# A helical hairpin against a Xanthomonadales replication endonuclease

The starting design was a 67-residue minibinder, two helices joined by a short loop, lying across a largely β-stranded face of a replication endonuclease from Xanthomonadales. All structures and changes in binding described here were computed, and none was measured in the lab.

Target sequence: MPWQQFWTLTFRVEEAGRTGGVHPEKADKAFRYFVSCINREIYKARWSQSVEAKGGIQWARGQEFHKDGRLHFHAVAAAPTDDLNRLMSRYQWHEFWFKEFGRNRIEAPRSQLDITGYVSKYVTKGGVVDVSKNFGAWIPPPIDYTRRPVQAEFEQTTRKGSIESLDRGVGAAPLRTGRRNRR

Starting binder: SEEIDRILEDFNEYAEPDRREIAAILEEARRSGGLSDEAYRRIRRLQRAVSRNETRAQKAVDEVRRR

Structure prediction before any mutation:
């Protein structure tokens, strides 16, 4: 599948009221709320009924239970009508998740190799527990790497400021490459 | 801690059959052009089973941390 974004979503401990993370049912609701909000912005309030939206963003989600007890979601996502990276601001939705729930990363794949590597590691083996209802119903449009995403311009503008202090990626490349290597 | 690592490993081993069944359903959905309502409900049921076991694992981790 030509997935358009990778999502690494985590939760603050105090959100769960428990040592090590959020309750899984609340985490699932948070994820679905996040997707619903994105769909509403891109495809408007009636997105679930829209022929153009085709049931909204297609996604596949894996979850991991890390050594510190924190629940992490790893997801792949794609829109039906265009590259999701052109349809949404990764910065805006990074800040939304950070404000509401916790640290996160929203990344664009740099190549088909990035998609294959991420999917094999997180989505197809040992990681996937849930999907959008429209999973497999259509093939997402491929990423047009020749067009600049708004996220790349934002990362260049704000890199000297707050993003490094607010969000740190798991083993990711430096922020200049569109990935974070600090958590 | 080593005890926390064991709890998380046990959870992952218990969840593995459910994750494999979900993967098989998704592979069929890719070949057939979507999820049937039955297949989607099955995934949701399996996901809820994994979530219940995650809750048990989190409680066990919490108990270790209180010691």
């Amino acid at each position: 599948m030509p997935w358009q974004q990778f999502w690494t979503l985590t939760f603050r401990v105090e959100e769960a009221g428990r040592t090590g993370g959020v309750h899984p049912e609340k985490a699932d609701k948070a994820f679905r709320y996040f997707v619903s909000c994105i769909n509403r912005e891109i495809y408007k309030a009636r997105w679930s009924q829209s022929v153009e939206a085709k049931g909204g963003i297609q996604w596949a989600r894996g979850q991991e239970f890390h050594k510190d007890g924190r629940l992490h979601f790893h997801a792949v996502a794609a829109a039906p009508t265009d590259d999701l990276n052109r349809l949404m601001s990764r910065y805006q939705w990074h800040e939304f998740w950070f404000k509401e729930f916790g640290r996160n990363r929203i990344e664009a794949p740099r190549s088909q190799l990035d998609i294959t590597g991420y999917v094999s590691k997180y989505v197809t083996k040992g990681g996937v527990v849930d999907v959008s209802k429209n999973f497999g119903a259509w093939i997402p449009p491929p990423i047009d790497y020749t067009r600049r995403p708004v996220q790349a311009e934002f990362e260049q503008t704000t890199r000297k400021g707050s993003i490094e202090s607010l969000d740190r990626g798991v083993g990711a490349a430096p922020l200049r490459t569109g990935r974070r290597n600090r958590r | 801690s080593e005890e926390i690592d064991r709890i998380l490993e046990d959870f992952n081993e218990y969840a593995e059959p459910d994750r494999r069944e979900i993967a098989a359903i998704l592979e069929e959905a890719r070949r057939s052009g979507g999820l049937s309502d039955e297949a989607y409900r099955r995934i949701r049921r399996l996901q809820r089973a994994v979530s219940r076991n995650e809750t048990r694992a989190q409680k066990a981790v919490d108990e270790v941390r209180r010691r």

Helix 1 placed Leu8 against the target's Phe65 and Lys67, and Leu26 against its Val131 and Phe135. In the loop, Gly34 made a backbone hydrogen bond to the target's Gly136. Helix 2 ran back across the site, with Tyr40 on the target's Lys133, Arg44 paired with its Asp28 and Asp130, and Gln58 on its Phe65. Each variant was built on the current lead, the best design up to that point, and compared with it.

## Helix 1 and the Val128–Phe135 stretch

Leu26→Ile was predicted to be beneficial and became the current lead. Isoleucine kept leucine's contacts with the target's Val131 and Phe135 and added Val129. The two side chains are equal in size, so the β-branched shape presumably fitted this hydrophobic patch better.

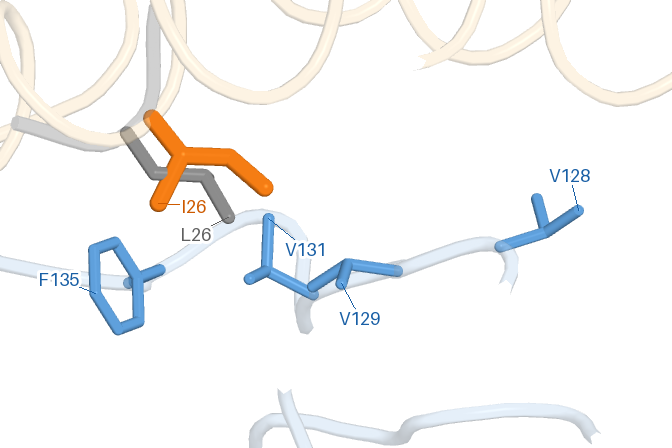
Leu26→Ile beside the target's Val129, Val131 and Phe135, with the old side chain gray, the new one orange and target residues blue. Only one of the repeated predictions is pictured each time, with dashes for its possible hydrogen bonds; a bond that most other predictions lack is treated as absent in the text.

Arg19→His + Ile22→Tyr + Ala57→Gly underperformed badly in silico and was dropped. Arg19 had rested on the target's Gly127 and Val128; histidine hydrogen-bonded to their backbone, and Tyr22 packed more fully on the target's Val129. These added contacts did not explain the loss, though glycine may have destabilized helix 2.

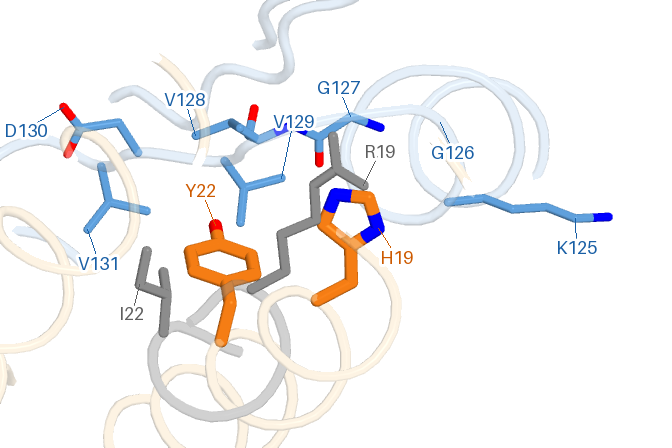
Arg19→His + Ile22→Tyr near the target's Gly127, Val128 and Val129.

Glu27→Leu made essentially no predicted difference and was not kept. Neither side chain made lasting contact with the target, leaving the added hydrophobic surface without a partner.

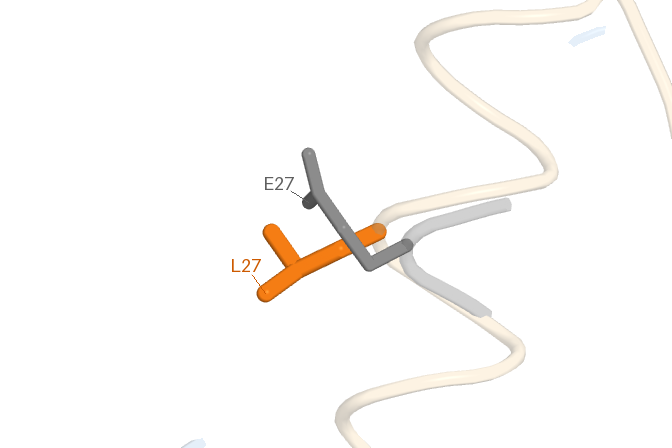
Glu27→Leu, with no target residue near enough to be drawn.

## Helix 2 from Asp130 to Pro24

Gln47→Met + Val61→Ile + Asp62→Asn was more likely to bind, by the model, and took over as lead. Gln47 had hydrogen-bonded to the backbone of the target's Val129; methionine gave that up and packed on Val128 while staying against Asp130. Ile61 settled onto the target's Phe65, which valine had only grazed, whereas Asn62 loosened the hold on its Thr19 and Gly20. Better nonpolar packing was a plausible cause, though no single substitution could be credited.

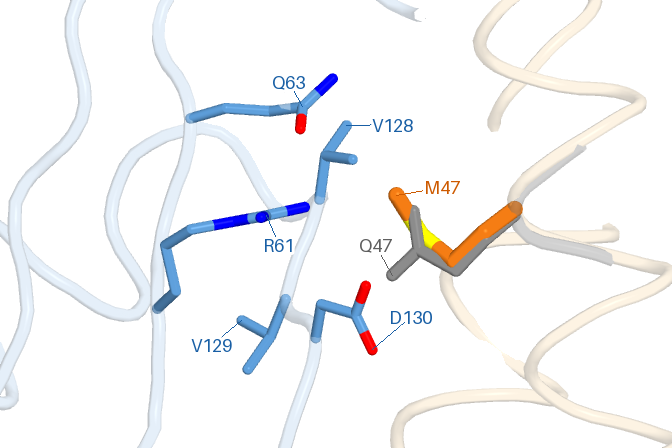
Gln47→Met beside the target's Val128, Val129 and Asp130.

Tyr40→Arg was predicted to be strongly deleterious and was discarded. Tyrosine had hydrogen-bonded to the target's Arg32 and lain against its Lys133. The variant could not be placed reliably on the target, but a positive charge between those basic residues would be expected to repel both.

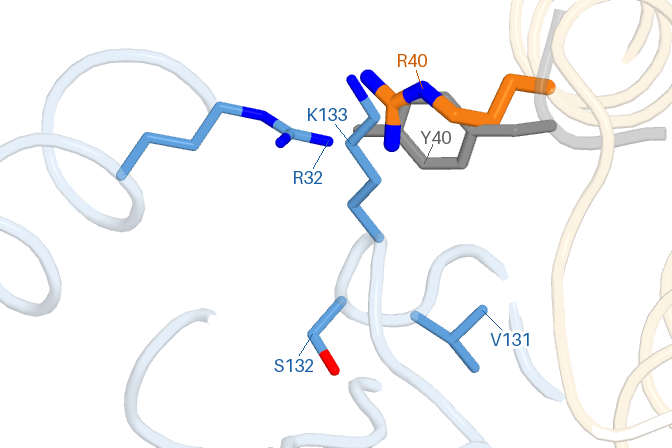
Tyr40→Arg near the target's Arg32 and Lys133.

With Ser51→Ala, predicted binding hardly moved, and the lead stood. Serine had only brushed the target's Pro24, and alanine just reached Pro24 and Glu25, so the hydroxyl seemed dispensable.

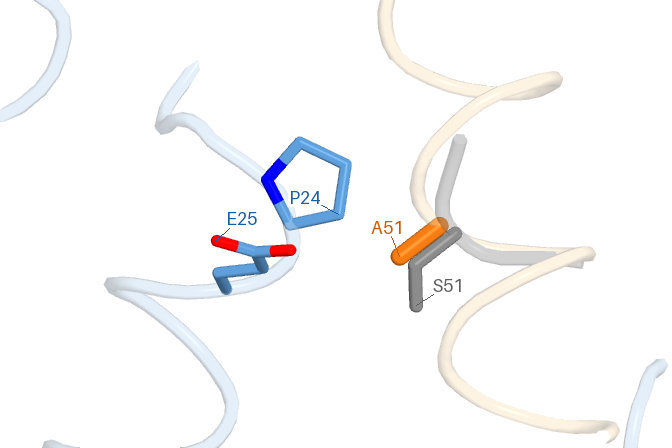
Ser51→Ala facing the target's Pro24 and Glu25.

Leu8→Ile + Ser51→Thr + Glu54→Ala outperformed the current lead in silico and replaced it. Thr51 packed properly on the target's Pro24 and Glu25, and Ile8 kept the target's Phe65 while releasing Lys67. Ala54 gave up glutamate's hydrogen bond to the target's Gln63 but touched both Pro24 and Phe65. The binder's Gln58 also gained packing along the target's Gly21–His23. Together, the substitutions may have let helix 2 sit closer.

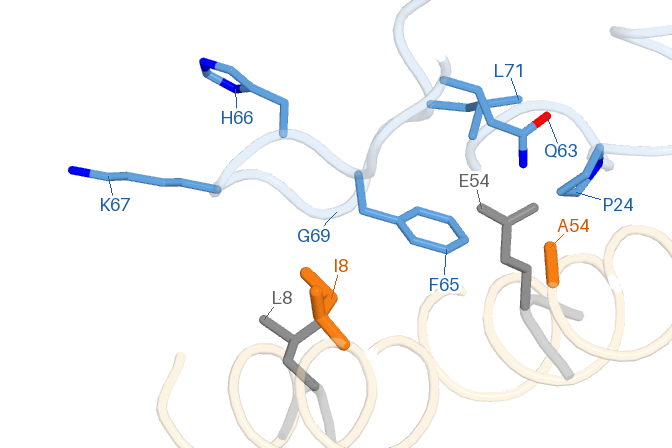
Glu54→Ala + Leu8→Ile around the target's Pro24, Gln63, Phe65 and Lys67.

Tyr40→Arg, tried on this new lead, was again far less likely to bind, by the model, and was set aside. Arginine packed on the target's Lys133 as tyrosine had. Tyrosine's hydrogen bond to the target's Arg32 was already absent from this lead, which pointed to charge repulsion as the likelier problem.

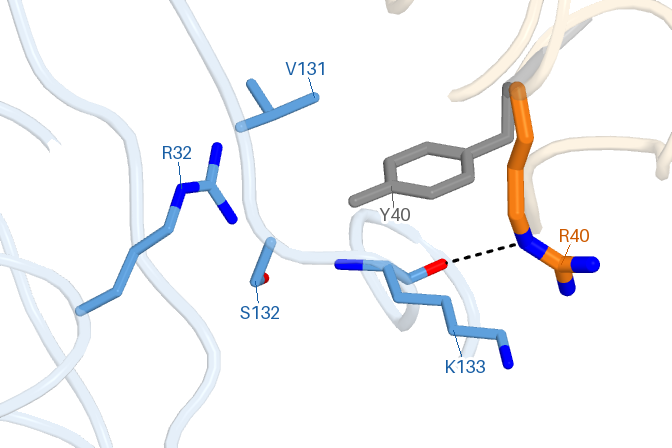
Tyr40→Arg alongside the target's Arg32, Ser132 and Lys133.

Thr55→Phe underperformed in silico and was not retained. Threonine had sat on the target's His23 and Glu25; phenylalanine contacted His23 and Pro24 instead, and the binder's Gln58 and Lys59 both came off His23. The ring probably took up room its neighbors needed.

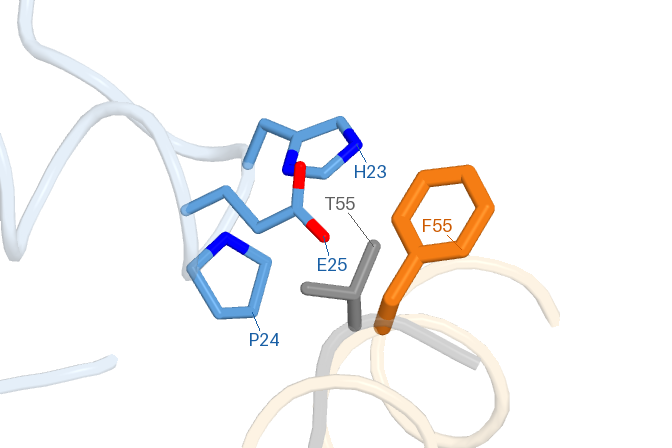
Thr55→Phe against the target's His23, Pro24 and Glu25.

## The central strands and the flanking loops

Phe11→Pro + Gly34→Ala + Met47→Glu was rejected after a steep drop in predicted binding. Glu47 kept methionine's packing and formed a salt bridge with the target's Arg61, but brought negative charge close to its Asp28 and Asp130. Ala34 lost the backbone hydrogen bond to the target's Gly136. Pro11 still touched the target's Phe65, although proline tends to disrupt a helix. Any of these could have contributed.

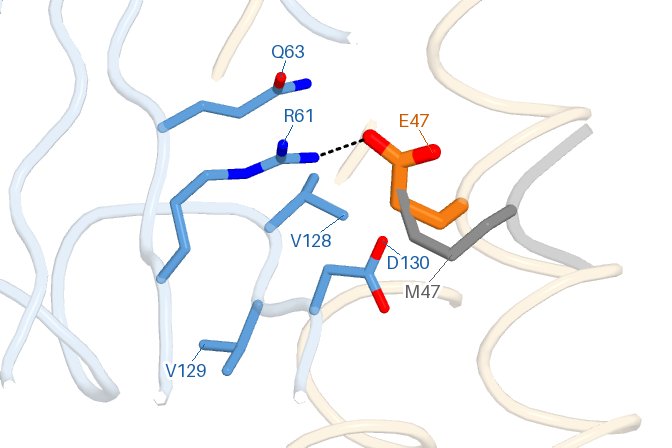
Met47→Glu among the target's Arg61, Val128 and Asp130.

For Arg30→Asp + Met47→Tyr + Gln58→Lys, the prediction was strongly deleterious, so the lead was unchanged. Gln58 had nestled against the target's Gly21–Pro24 and Phe65 and hydrogen-bonded to the Gly69 backbone; lysine kept none of this. Tyr47 lost the target's Val128 and scarcely reached Asp130, while position 30 was peripheral before and after. Losing the glutamine looked most damaging, but it was not tested alone.

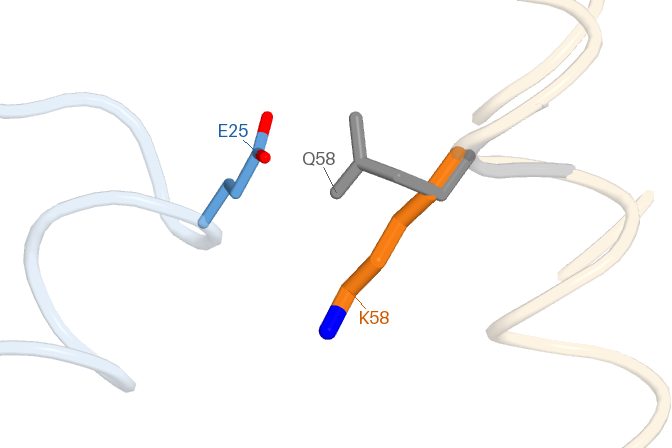
Gln58→Lys near the target's Glu25, with the old binder laid onto the new pose.

Tyr40→Trp + Arg44→Gln + Arg65→Tyr was predicted to be neutral and was not adopted. Tryptophan stayed on the target's Lys133 and added Ser132. Gln44 traded a salt bridge to the target's Asp130, and a like-charge approach to its Arg32, for hydrogen bonds to both. The binder's Tyr65 kept the bond to the target's Asp68 backbone, packed on Thr19 and Gly20, and hydrogen-bonded to Arg70, where arginine had faced its own charge. The apparently tidier chemistry brought no net gain.

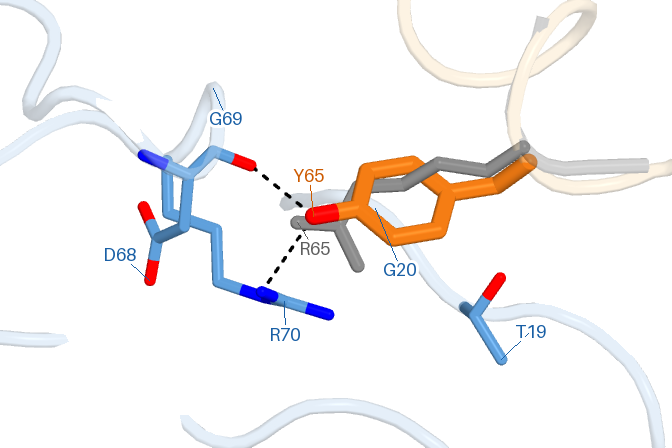
Arg65→Tyr beside the target's Thr19, Gly20, Asp68 and Arg70.

## Around the target's Phe65 and Val128

By the model, Ala54→Val was less likely to bind, and alanine stayed. Valine kept the target's Pro24 and Phe65 and reached Leu71, but the binder's Gln58 lost its packing on Val22 and His23 and its hydrogen bond to Gly69. The extra bulk seemed to prop the helix away from the surface.

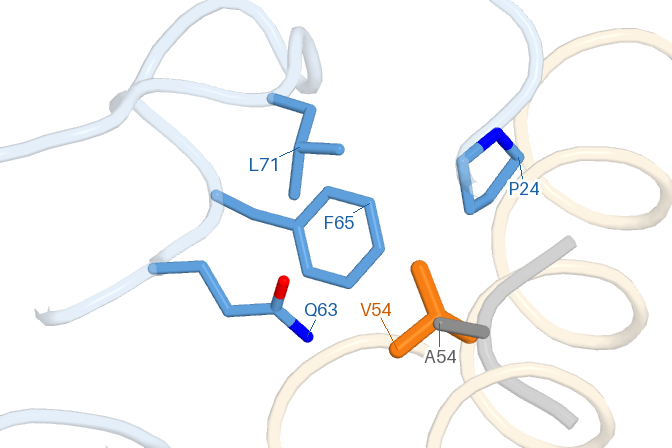
Ala54→Val among the target's Pro24, Phe65 and Leu71.

Ile61→Val performed about as well as the lead in silico and did not displace it. Valine kept the target's Gly69 but lost Phe65. That contact appeared to matter little, suggesting that the earlier three-substitution gain owed more to Met47 or Asn62.

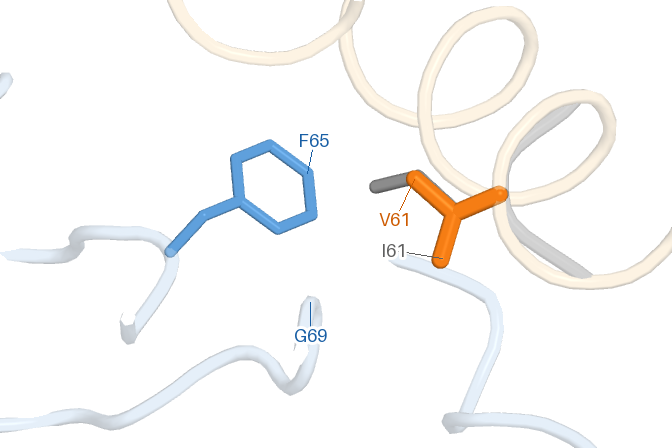
Ile61→Val next to the target's Phe65 and Gly69.

Arg52→Gly + Ala54→Ile + Gln58→Asn fell far behind in silico and went no further. Asparagine, a methylene shorter than glutamine, only skimmed the target's Val22, Pro24, Phe65 and Gly69, and the hydrogen bond disappeared. Ile54 added bulk against the target's Pro24 and Phe65. Gly52 gave up only a faint contact with the target's Glu25, but may have weakened the helix.

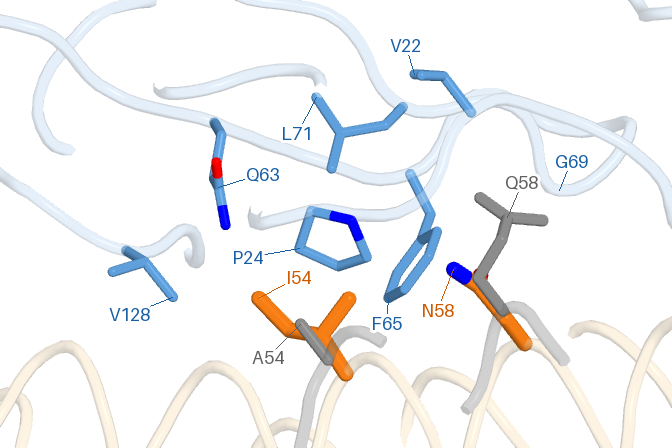
Gln58→Asn + Ala54→Ile near the target's Val22, Pro24, Phe65 and Gly69.

Asp5→Tyr + Phe11→Tyr + Arg52→Lys came out neutral in the prediction and was left behind. Tyr11 packed on the target's Phe65 just as phenylalanine had. Positions 5 and 52 lost only marginal contacts with the target's Lys67 and Glu25, respectively.

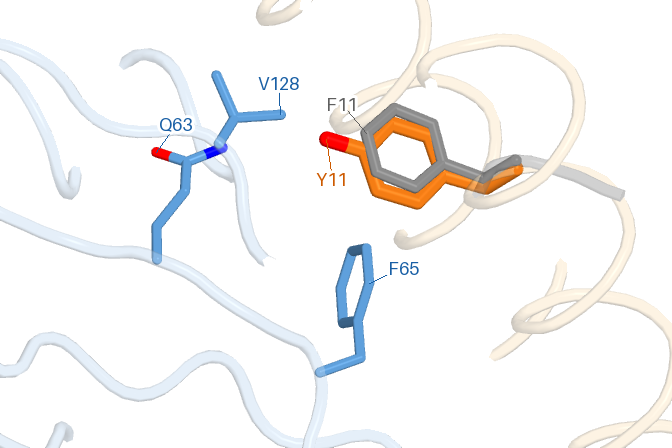
Phe11→Tyr beside the target's Gln63, Phe65 and Val128.

Ala15→Ser + Arg19→Lys + Leu35→Val was predicted to be deleterious and was not carried forward. Lysine kept the target's Val128 but lost Gly127, and Ser15 lost alanine's light touch on Val128. Val35 packed on the target's Phe135 in place of leucine's glancing contacts with Val131–Lys133 and Phe135. Thinner coverage around Val128 may have been responsible.

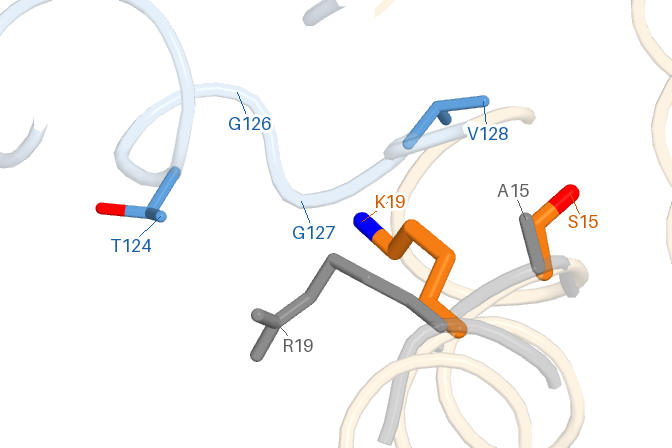
Arg19→Lys + Ala15→Ser near the target's Gly127 and Val128.

Ala54→Phe underperformed in silico, leaving the lead in place. Like valine, it added the target's Leu71 to Pro24 and Phe65 at its neighbors' expense: the binder's Thr55 lost His23, and Gln58 lost Gly21 and His23. Crowding was again the likely reason.

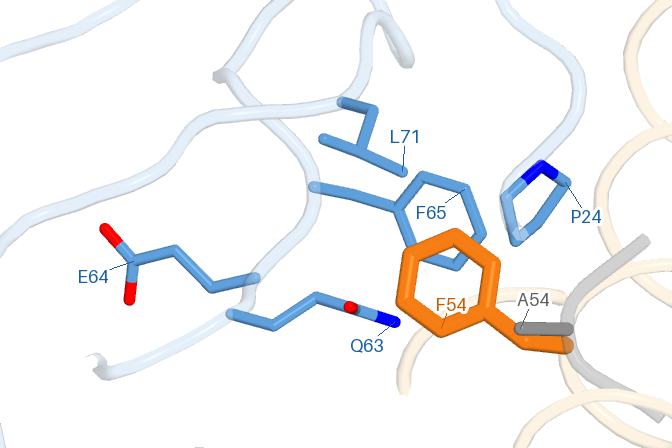
Ala54→Phe among the target's Pro24, Phe65 and Leu71.

## What this target wants from a binder

The best design carried Leu8→Ile + Leu26→Ile + Gln47→Met + Ser51→Thr + Glu54→Ala + Val61→Ile + Asp62→Asn. By the model, it was far more likely to bind than the starting design, and its interface was predicted with confidence.

Final binder: SEEIDRIIEDFNEYAEPDRREIAAIIEEARRSGGLSDEAYRRIRRLMRAVTRNATRAQKAINEVRRR

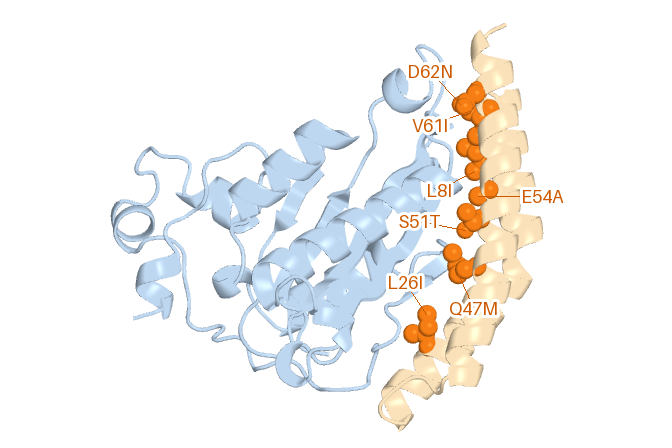
The final complex, with the target pale blue, the binder pale orange and side chains that differ from the start as orange spheres.

The predictions favored nonpolar packing on two target patches. Val129, Val131 and Phe135 suited isoleucine at binder position 26, the only gain isolated to one substitution. Phe65 was covered by the binder's Ile8, Phe11, Ala54, Ala57 and Ile61, with tyrosine tolerated at 11 and valine at 61. Between these patches, the favored designs kept Met47 and Arg19 on the target's Val128, and in the loop they retained Gly34 for its backbone hydrogen bond, although these were only tested in combinations.

Against the target's Gly21–Glu25, the predictions favored compact side chains: threonine at binder positions 51 and 55 and alanine at 54, apparently leaving Gln58 room to pack and bond to the target's Gly69 backbone. Position 40 did best with an uncharged aromatic residue. They argued against positive charge there, beside the target's Arg32 and Lys133, and, less firmly, against replacing Gln58 or putting glycine or proline into the helices. They also disfavored bulky hydrophobic residues at 54 or 55, where a new contact came at the cost of those made by Gln58.